Design review of an antibody Fv against quinol monooxygenase YgiN

The binder covered a mixed surface on the bacterial quinol monooxygenase YgiN: a hydrophobic pocket between helices and strands, an adjoining loop and arginine-bearing strand, and an acidic patch. All structures and binding changes described here came from computer prediction, and none were measured.

Target sequence: MLIVTGTIELDEDSVAPAREAARVMMEETRREDGCLTYEFAQVIGTETRFRIYEEWRDRAALEAHFATPHMATFRAALAGLNVVSRRLVTISDGRIEPL

Starting design: VH: QVQLVQSGAEVKKPGSSVKVSCKASGYTFKKLNINWVRQAPGQGLEWMGRILLSSILIDYNGKFKGRVTITADKSTSTAYMELSSLRSEDTAVYYCARGFGNGLKVSYWGQGTLVTVSS VL: DIVMTQTPLSLPVTPGEPASISCRSSKSLLDYWGIQYLYWYLQKPGQSPQLLIYQASKRASGVPDRFSGSGSGTDFTLKISRVEAEDVGVYYCAQSYGVTPTFGGGTKVEIK

Folding the sequences together gives this model.
């Protein structure tokens, strides 16, 4: 299982169009065979900060994700947004246990 | 139209501090996104840090090791950059700017503030 | 920190002729979604820097179409199709991919 997670910071003018693009992206991505979790969340107490959390069955599933029509649409939408900063990581070989 | 107006030039002694102001106009109150960049005489540009007022987020260049403090006053739409423990190497023009980000079609820079550090 | 290397350092040009400036980053500037965090700035003599290009290839508002940016990953180019007298100054590439934005060393363009 592969996790993709982190945060992005947007300029305020980019927040509304980012929400709409992310909503569509989440709907389409959750239908992909290898997608286990796919979430974009606005951070409580902020207007412009978003938490990204994705779980993929394996790297092949993630690579297939990048070839999808909805990824191409999302990429085009992101090109019109002002992303001020971002920090994204992948986490592999994680062990999931109940808390 | 966004305008960024900075405070005037300053002459400082080594070991002292300087506080440069940057007043923004043409922004809505919650859209203040200010970067600080400096330029030593005859040299290139060096990013110092940024503040996003809407999220109260501040990022610093670690090269300054805590000598830089960025603050803002929402009521006056003014950002501040304070550099402490000044050295002769800190002699530079200090700019405030809104110009780092994908999707921006326009970049706004203040006029610059010359800070001279001499004994 | 991501190191940005510009070449040439100095570029004397004849008005009406093309010019080209190279910028190389020590790390790919292409993000997870395929967005590039590469910018070009011009600092005219006695002025503050001004944005020319964002996302490696997109012209900022009001920038003439004689300016174009290209490249991907680690290698980027700014081209001026026909240099005009008002284009003199120092050109900087910059990145905002990393935690700390960094600038190239600059390329001085001047009329010979």
């Amino acid at each position: 299982m592969l996790i993709v997670t982190g945060t992005i910071e947007l300029d305020e003018d980019s927040v509304a169009p980012a929400r709409e693009a992310a909503r569509v992206m989440m709907e389409e991505t959750r239908r992909e065979d290898g997608c286990l979790t796919y979430e974009f969340a606005q951070v409580i107490g902020t207007e412009t900060r978003f938490r990204i959390y994705e779980e993929w069955r394996d790297r092949a599933a993630l690579e297939a994700h990048f070839a999808t029509p909805h990824m191409a649409t999302f990429r085009a939408a992101l090109a019109g947004l002002n992303v001020v900063s971002r920090r994204l990581v992948t986490i592999s070989d994680g062990r999931i246990e109940p808390l | 139209q966004v305008q960024l107006v900075q405070s005037g030039a300053e002459v400082k002694k080594p070991g002292s501090s300087v506080k440069v102001s940057c007043k923004a106009s043409g922004y809505t109150f919650k859209k203040l996104n200010i970067n600080w960049v400096r330029q030593a005489p005859g040299q290139g540009l060096e990013w110092m840090g940024r503040i996003l007022l809407s999220s109260i987020l501040i990022d610093y260049n670690g090269k300054f090791k805590g000598r830089v403090t960025i603050t803002a006053d929402k009521s006056t739409s003014t950002a501040y950059m304070e550099l402490s423990s000044l050295r002769s190497e800190d002699t530079a023009v200090y700019y405030c700017a809104r110009g780092f980000g994908n999707g921006l079609k326009v970049s706004y820079w203040g006029q610059g503030t010359l800070v001279t550090v001499s004994s | 920190d991501i190191v940005m290397t510009q070449t040439p350092l100095s570029l004397p040009v004849t008005p009406g002729e093309p010019a080209s400036i190279s910028c190389r980053s020590s790390k790919s500037l292409l993000d997870y979604w395929g967005i590039q965090y590469l910018y070009w700035y011009l600092q005219k003599p006695g002025q503050s820097p001004q944005l020319l290009i964002y996302q490696a290839s997109k012209r900022a508002s009001g920038v003439p179409d004689r300016f174009s940016g290209s490249g991907s990953g680690t290698d980027f180019t700014l081209k001026i199709s026909r240099v005009e007298a008002e284009d003199v100054g120092v050109y900087y590439c910059a990145q905002s991919y990393g935690v700390t934005p960094t600038f190239g060393g600059g390329t001085k363009v001047e009329i010979k």

Residues are numbered sequentially along each chain, not by an antibody numbering scheme. At the start, light-chain CDR-L1 reached into the pocket and also lay against target R86. Heavy-chain CDR-H3 followed the target loop from L81 to V83, while CDR-H1 and CDR-H2 met the acidic stretch from target E9 to D13.

Step 1. Heavy-chain N33A in CDR-H1 was paired with light-chain K58Y in CDR-L2. The asparagine had grazed target D11 and V84, and the lysine had grazed target A79. Predicted affinity increased, and this design became the current lead. The alanine kept only a light touch on V84, while the tyrosine rested against A79, although heavy-chain S55 and N102 lost hydrogen bonds to the target. Less polar side chains may have suited these two nonpolar target residues, but neither swap was tested alone.

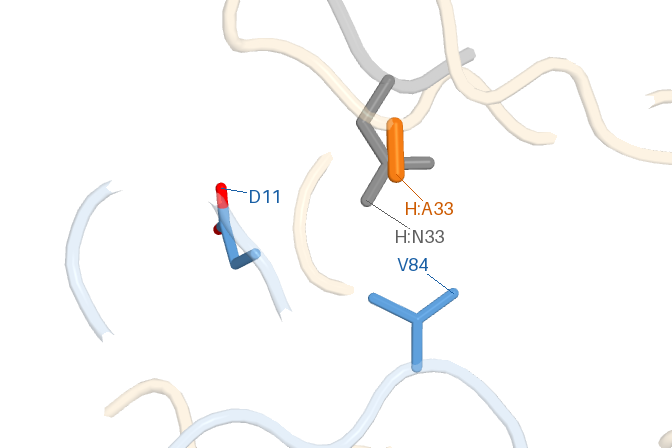
Heavy-chain N33A beside target D11 and V84, with the old side chain in gray, the new one in orange and target residues in blue. Only one of the repeated predictions is pictured each time, with dashes for its possible hydrogen bonds; some don't hold up in repeat predictions, and the text doesn't count them.

Step 2. Two CDR-L1 swaps came together, light-chain Y32H and Y37W. Y32 had contacted target V4, L62, F66 and L88 and hydrogen-bonded to E54, while Y37 had leaned on target R86. The pair ranked about level with the current lead and was not kept. Histidine preserved the E54 bond and the V4 and F66 contacts but gave up L62 and L88; tryptophan added target V83. The swaps may have offset each other, or each may have mattered little.

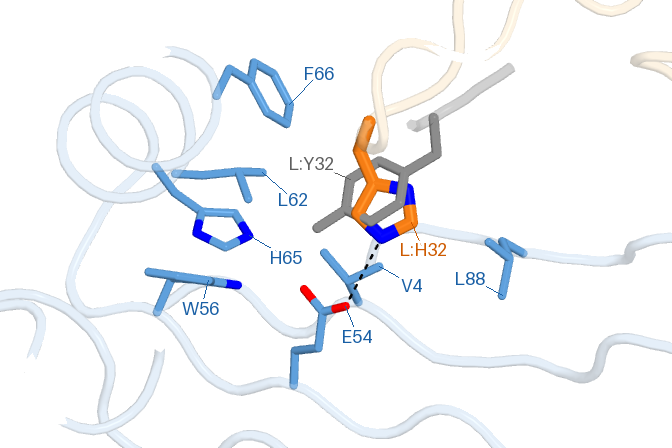
Light-chain Y32H among target V4, E54, W56, L62, H65, F66 and L88.

Step 3. Heavy-chain S55H replaced a CDR-H2 serine that had hydrogen-bonded to target E9. Predicted binding was essentially unchanged, so the serine stayed. The histidine found no lasting partner on the target, which suggested that this bond, probably exposed to competing water, was worth little.

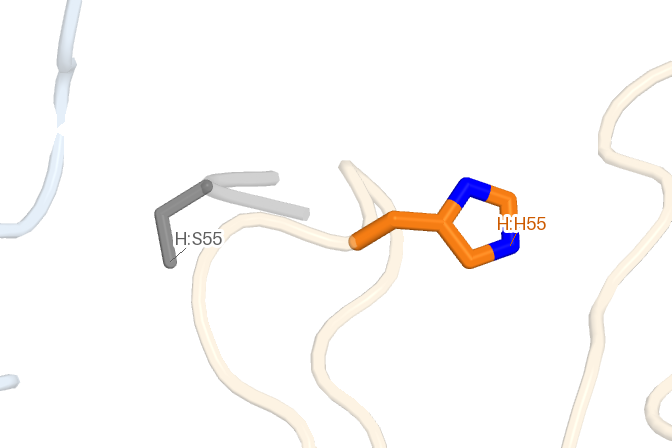
Heavy-chain S55H, with the old binder laid onto the new pose and no target residue near enough to draw.

Step 4. Light-chain Y37Q was tried at the CDR-L1 position whose ring had lain against target R86. The design was predicted to bind more tightly and took over as the current lead. Glutamine only brushed R86, and light-chain Y58 lost its contact with target A79, so the contacts did not explain the gain. A slimmer, flexible polar side chain may simply have fitted more easily beside the arginine.

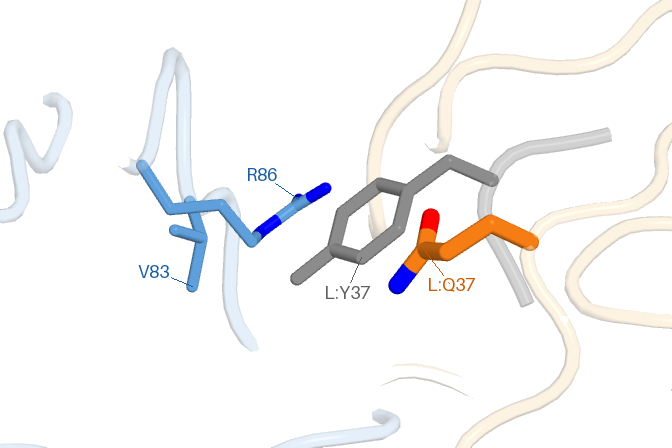
Light-chain Y37Q next to target V83 and R86.

Step 5. Light-chain W33V in CDR-L1 was combined with light-chain Q55M in CDR-L2. W33 had sat in the pocket among target I8, I52, M71, F74, L78 and L88, with a backbone hydrogen bond to R75. Q55 had touched target A79 and hydrogen-bonded to its backbone. Predicted affinity decreased sharply, and both swaps were dropped. Valine kept the R75 bond and the helix residues M71, F74 and L78, but no longer reached I8, I52 or L88 on the strands. Methionine still touched A79 without the hydrogen bond. An underfilled pocket was a likely cause, though the lost polar bond could have shared in the cost.

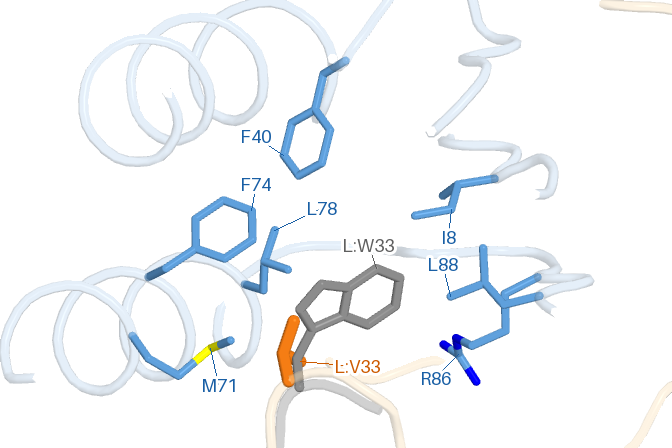
Light-chain W33V with target I8, F40, M71, F74, L78, R86 and L88.

Step 6. Heavy-chain D59H in CDR-H2 was made alongside light-chain W33F. The aspartate had formed a salt bridge with target R87, and the tryptophan had filled the pocket as before. This design ranked far worse and was discarded. Its placement on the target was too uncertain for new contacts to be read. Removing a negative charge opposite an arginine and shrinking the pocket ring could both have hurt, and this step could not separate them.

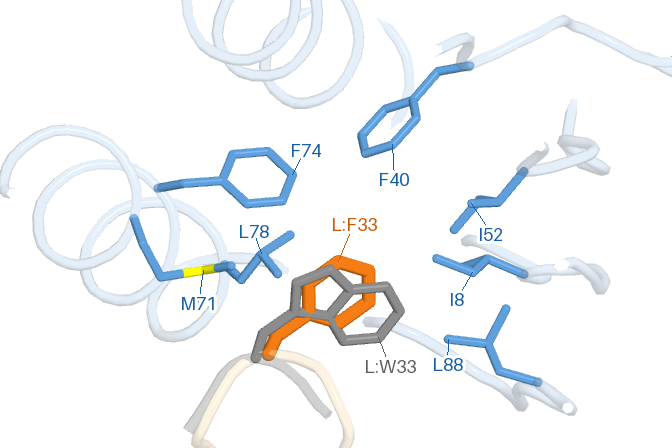
Light-chain W33F with target I8, F40, I52, M71, F74, L78 and L88.

Step 7. Heavy-chain K31G removed a CDR-H1 lysine that had contacted target E12 and formed a salt bridge with D13. The swap was predicted to strengthen binding and was carried into the current lead. Glycine made a backbone hydrogen bond to E12, while heavy-chain L52 lost contact with target V84. Exposed salt bridges often contribute little, and having no side chain may have let the loop backbone settle against the start of this target helix.

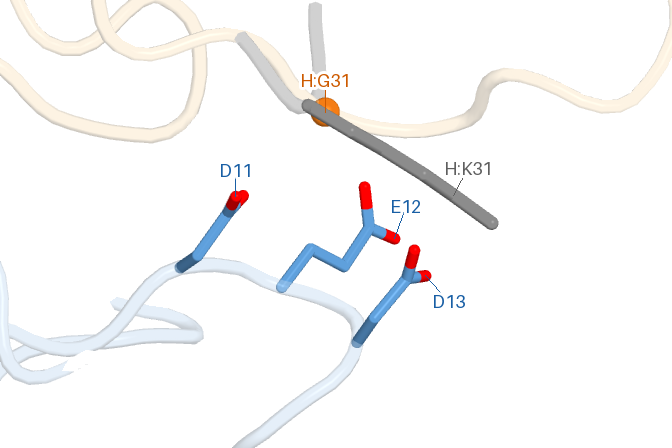
Heavy-chain K31G near target D11, E12 and D13.

Step 8. Heavy-chain G31S and light-chain G34A put small side chains on two loop glycines. The first glycine had made the backbone bond to target E12, and the second, in CDR-L1, had just reached target R75. Together they were predicted to weaken binding, so both glycines stayed. Serine lost the bond and only skimmed target D11, E12 and D13, whereas alanine made fuller contact with R75. The loss fitted a preference for glycine at heavy-chain 31, but the alanine might also have strained CDR-L1.

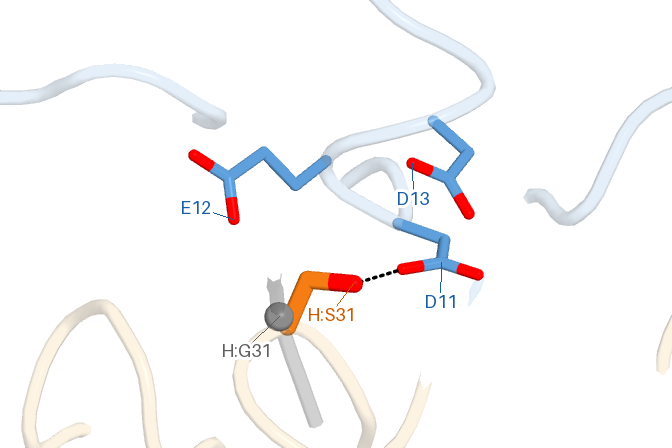
Heavy-chain G31S near target D11, E12 and D13.

Step 9. Light-chain Q37W replaced the glutamine, which in the current lead rested against target R86. Predicted affinity decreased, and glutamine was retained. Tryptophan touched both target V83 and R86, and light-chain Y97 gained a backbone bond to R86. However, light-chain S96 lost its own bond to R86, light-chain I35 left target A79, and heavy-chain S55 lost its bond to target E9. The bulky ring may have displaced its neighbours, in keeping with glutamine having also outranked tyrosine here.

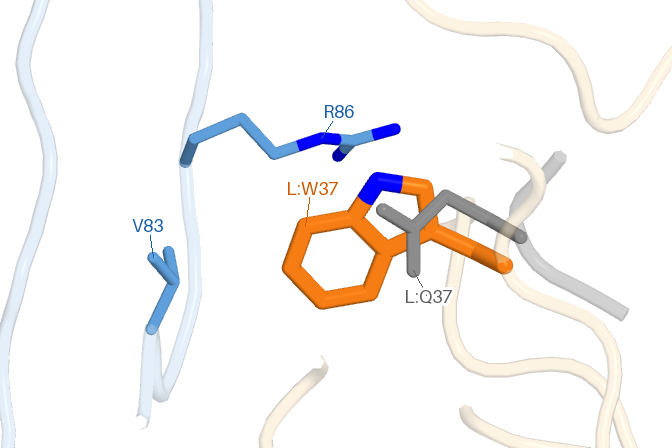
Light-chain Q37W next to target V83 and R86.

Step 10. Heavy-chain N102S shortened a CDR-H3 residue that had hydrogen-bonded to target N82. The result ranked better and became the current lead. Serine stayed against N82 without that bond, and the bond from heavy-chain S55 to target E9 also disappeared. These contacts offered no clear reason for the gain, although a smaller residue may have sat more comfortably against the target loop.

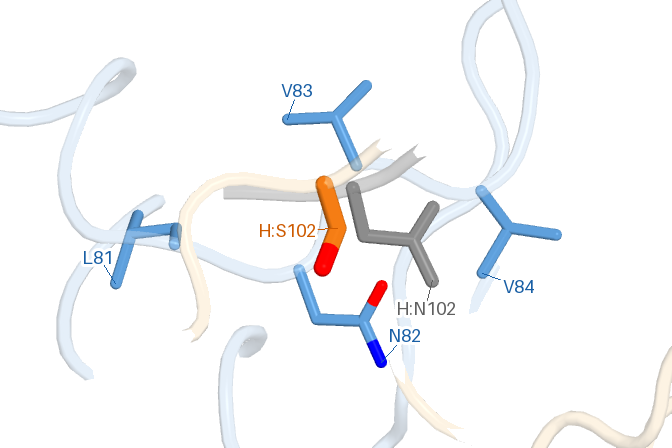
Heavy-chain N102S along target L81, N82, V83 and V84.

Step 11. Heavy-chain V106K introduced a positive charge at a CDR-H3 position that had made no consistent contact with the target. The ranking hardly moved, and the valine was left in place. Lysine did not engage the target either, which probably accounted for the indifference. A new backbone bond from heavy-chain I56 to target R49 brought no evident benefit.

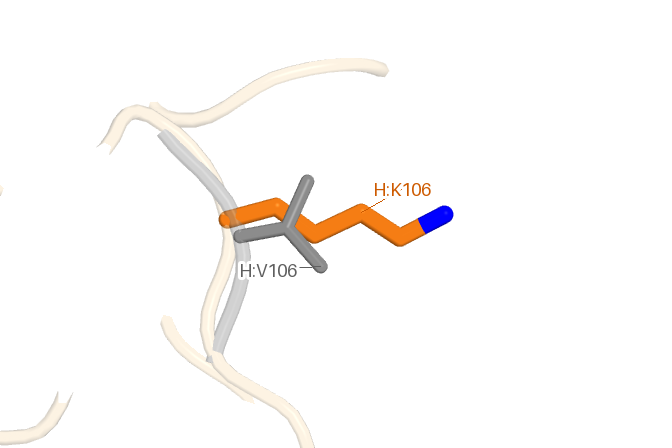
Heavy-chain V106K, with no target residue close enough to be shown.

Step 12. Heavy-chain L52R changed the CDR-H2 leucine that had lain against target E9. The variant was predicted to bind much more weakly and was set aside. Arginine touched E9 and target V84 but formed no salt bridge, despite the acid beside it. A long, charged side chain may have been partly buried there without a partner to repay its loss of water.

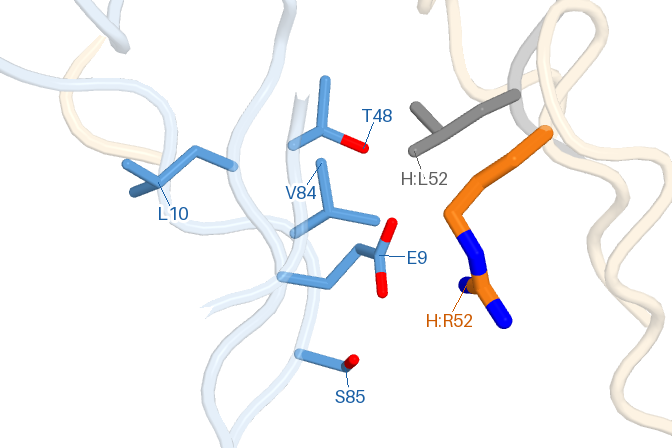
Heavy-chain L52R with target E9, L10, T48, V84 and S85.

Step 13. Heavy-chain L52R was tried again, now with light-chain S96N in CDR-L3. The leucine had contacted target E9, and the serine had made a backbone hydrogen bond to target R86. The pair ranked worse than the current lead, and neither swap was kept. Arginine again met E9 and V84, asparagine preserved the R86 bond, and light-chain V99 lost contact with target R87. The drop was smaller than with L52R alone, so S96N may have softened it, though the contacts did not show how.

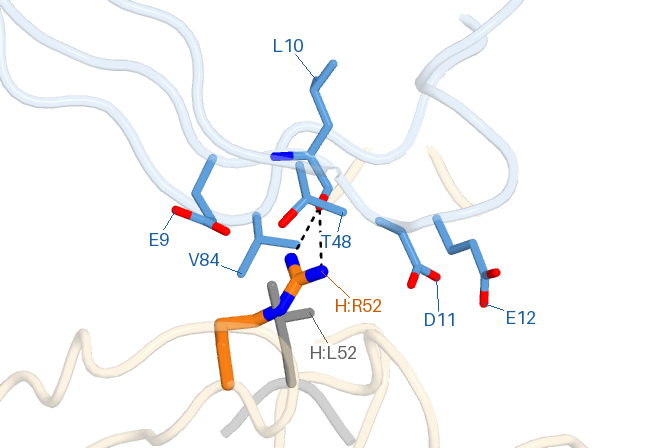
Heavy-chain L52R with target E9, L10, D11, E12, T48 and V84.

Step 14. Light-chain W33F was made on its own. In the current lead, the tryptophan touched target I8, I52, M71, F74, L78, R86 and L88 and held its backbone bond to R75. Predicted binding weakened, so tryptophan remained. Phenylalanine kept that bond and most of the pocket but lost M71 and R86, suggesting that the larger ring filled the space better. The penalty was milder than in step 6, hinting that heavy-chain D59H had added to that loss, although the lead had changed in between.

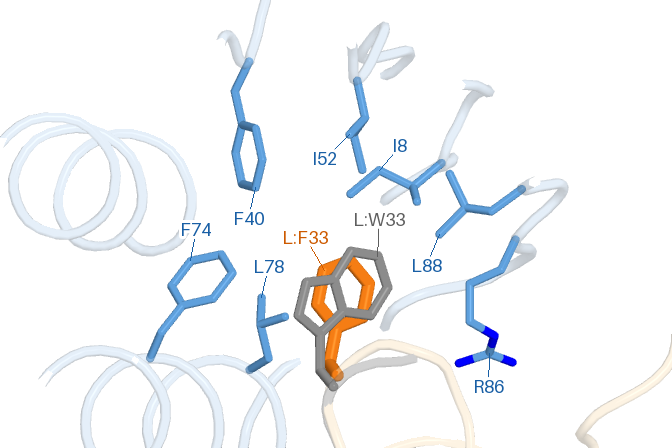
Light-chain W33F with target I8, F40, I52, F74, L78, R86 and L88.

Step 15. Heavy-chain L52T put a short polar residue in place of the leucine lying against target E9. Predicted affinity decreased, and the leucine stayed. Threonine still touched E9, while heavy-chain S55 gained hydrogen bonds to target E9 and T48 and heavy-chain S102 gained one to target N82. These additions evidently did not compensate. Taken with the arginine results, this suggested that the site preferred a medium-sized hydrophobic side chain, perhaps to cover the nonpolar stem of E9.

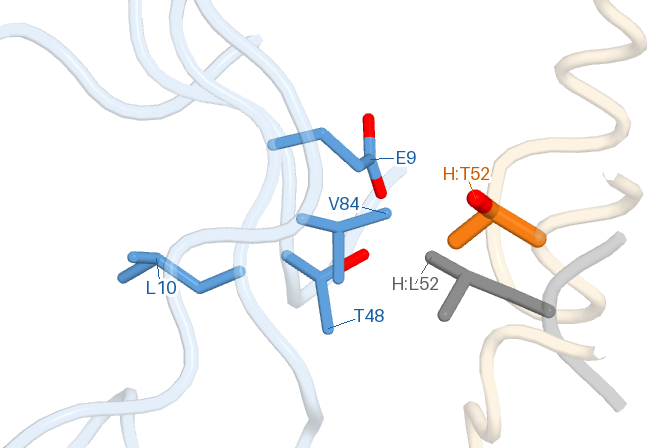
Heavy-chain L52T with target E9, L10, T48 and V84.

The best design overall was the lead from step 10, carrying heavy-chain K31G, N33A and N102S with light-chain Y37Q and K58Y. It ranked far better than the starting design, and its interface was predicted with confidence.

Final design: VH: QVQLVQSGAEVKKPGSSVKVSCKASGYTFKGLAINWVRQAPGQGLEWMGRILLSSILIDYNGKFKGRVTITADKSTSTAYMELSSLRSEDTAVYYCARGFGSGLKVSYWGQGTLVTVSS VL: DIVMTQTPLSLPVTPGEPASISCRSSKSLLDYWGIQQLYWYLQKPGQSPQLLIYQASYRASGVPDRFSGSGSGTDFTLKISRVEAEDVGVYYCAQSYGVTPTFGGGTKVEIK

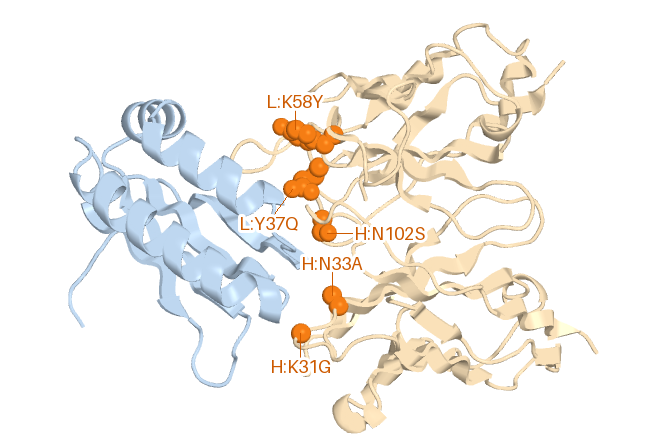
The whole final complex, with the target in pale blue, the binder in pale orange and side chains that differ from the start as orange spheres.

The predictions favored a large aromatic residue in the target's hydrophobic pocket, with tryptophan at light-chain 33 the best of those tried. Beside it, light-chain Y32 combined nonpolar contact with a hydrogen bond to target E54, a bond that histidine could also make. Leucine was preferred at heavy-chain 52, against target E9. Heavy-chain D59, paired with target R87, and light-chain Q55, bonded to the backbone of target A79, looked worth keeping, though each was changed only together with the pocket tryptophan.

Around that core, the predictions favored smaller side chains: glycine at heavy-chain 31 by target E12, serine at heavy-chain 102 by target N82, and glutamine at light-chain 37 by target R86. Heavy-chain A33 and light-chain Y58 were supported only as a pair, while the swaps at heavy-chain 55 and 106 made little difference. The predictions argued against shrinking the pocket residue, placing a bulky ring at light-chain 37, putting arginine or threonine at heavy-chain 52, and assuming that an extra hydrogen bond or salt bridge would improve a design.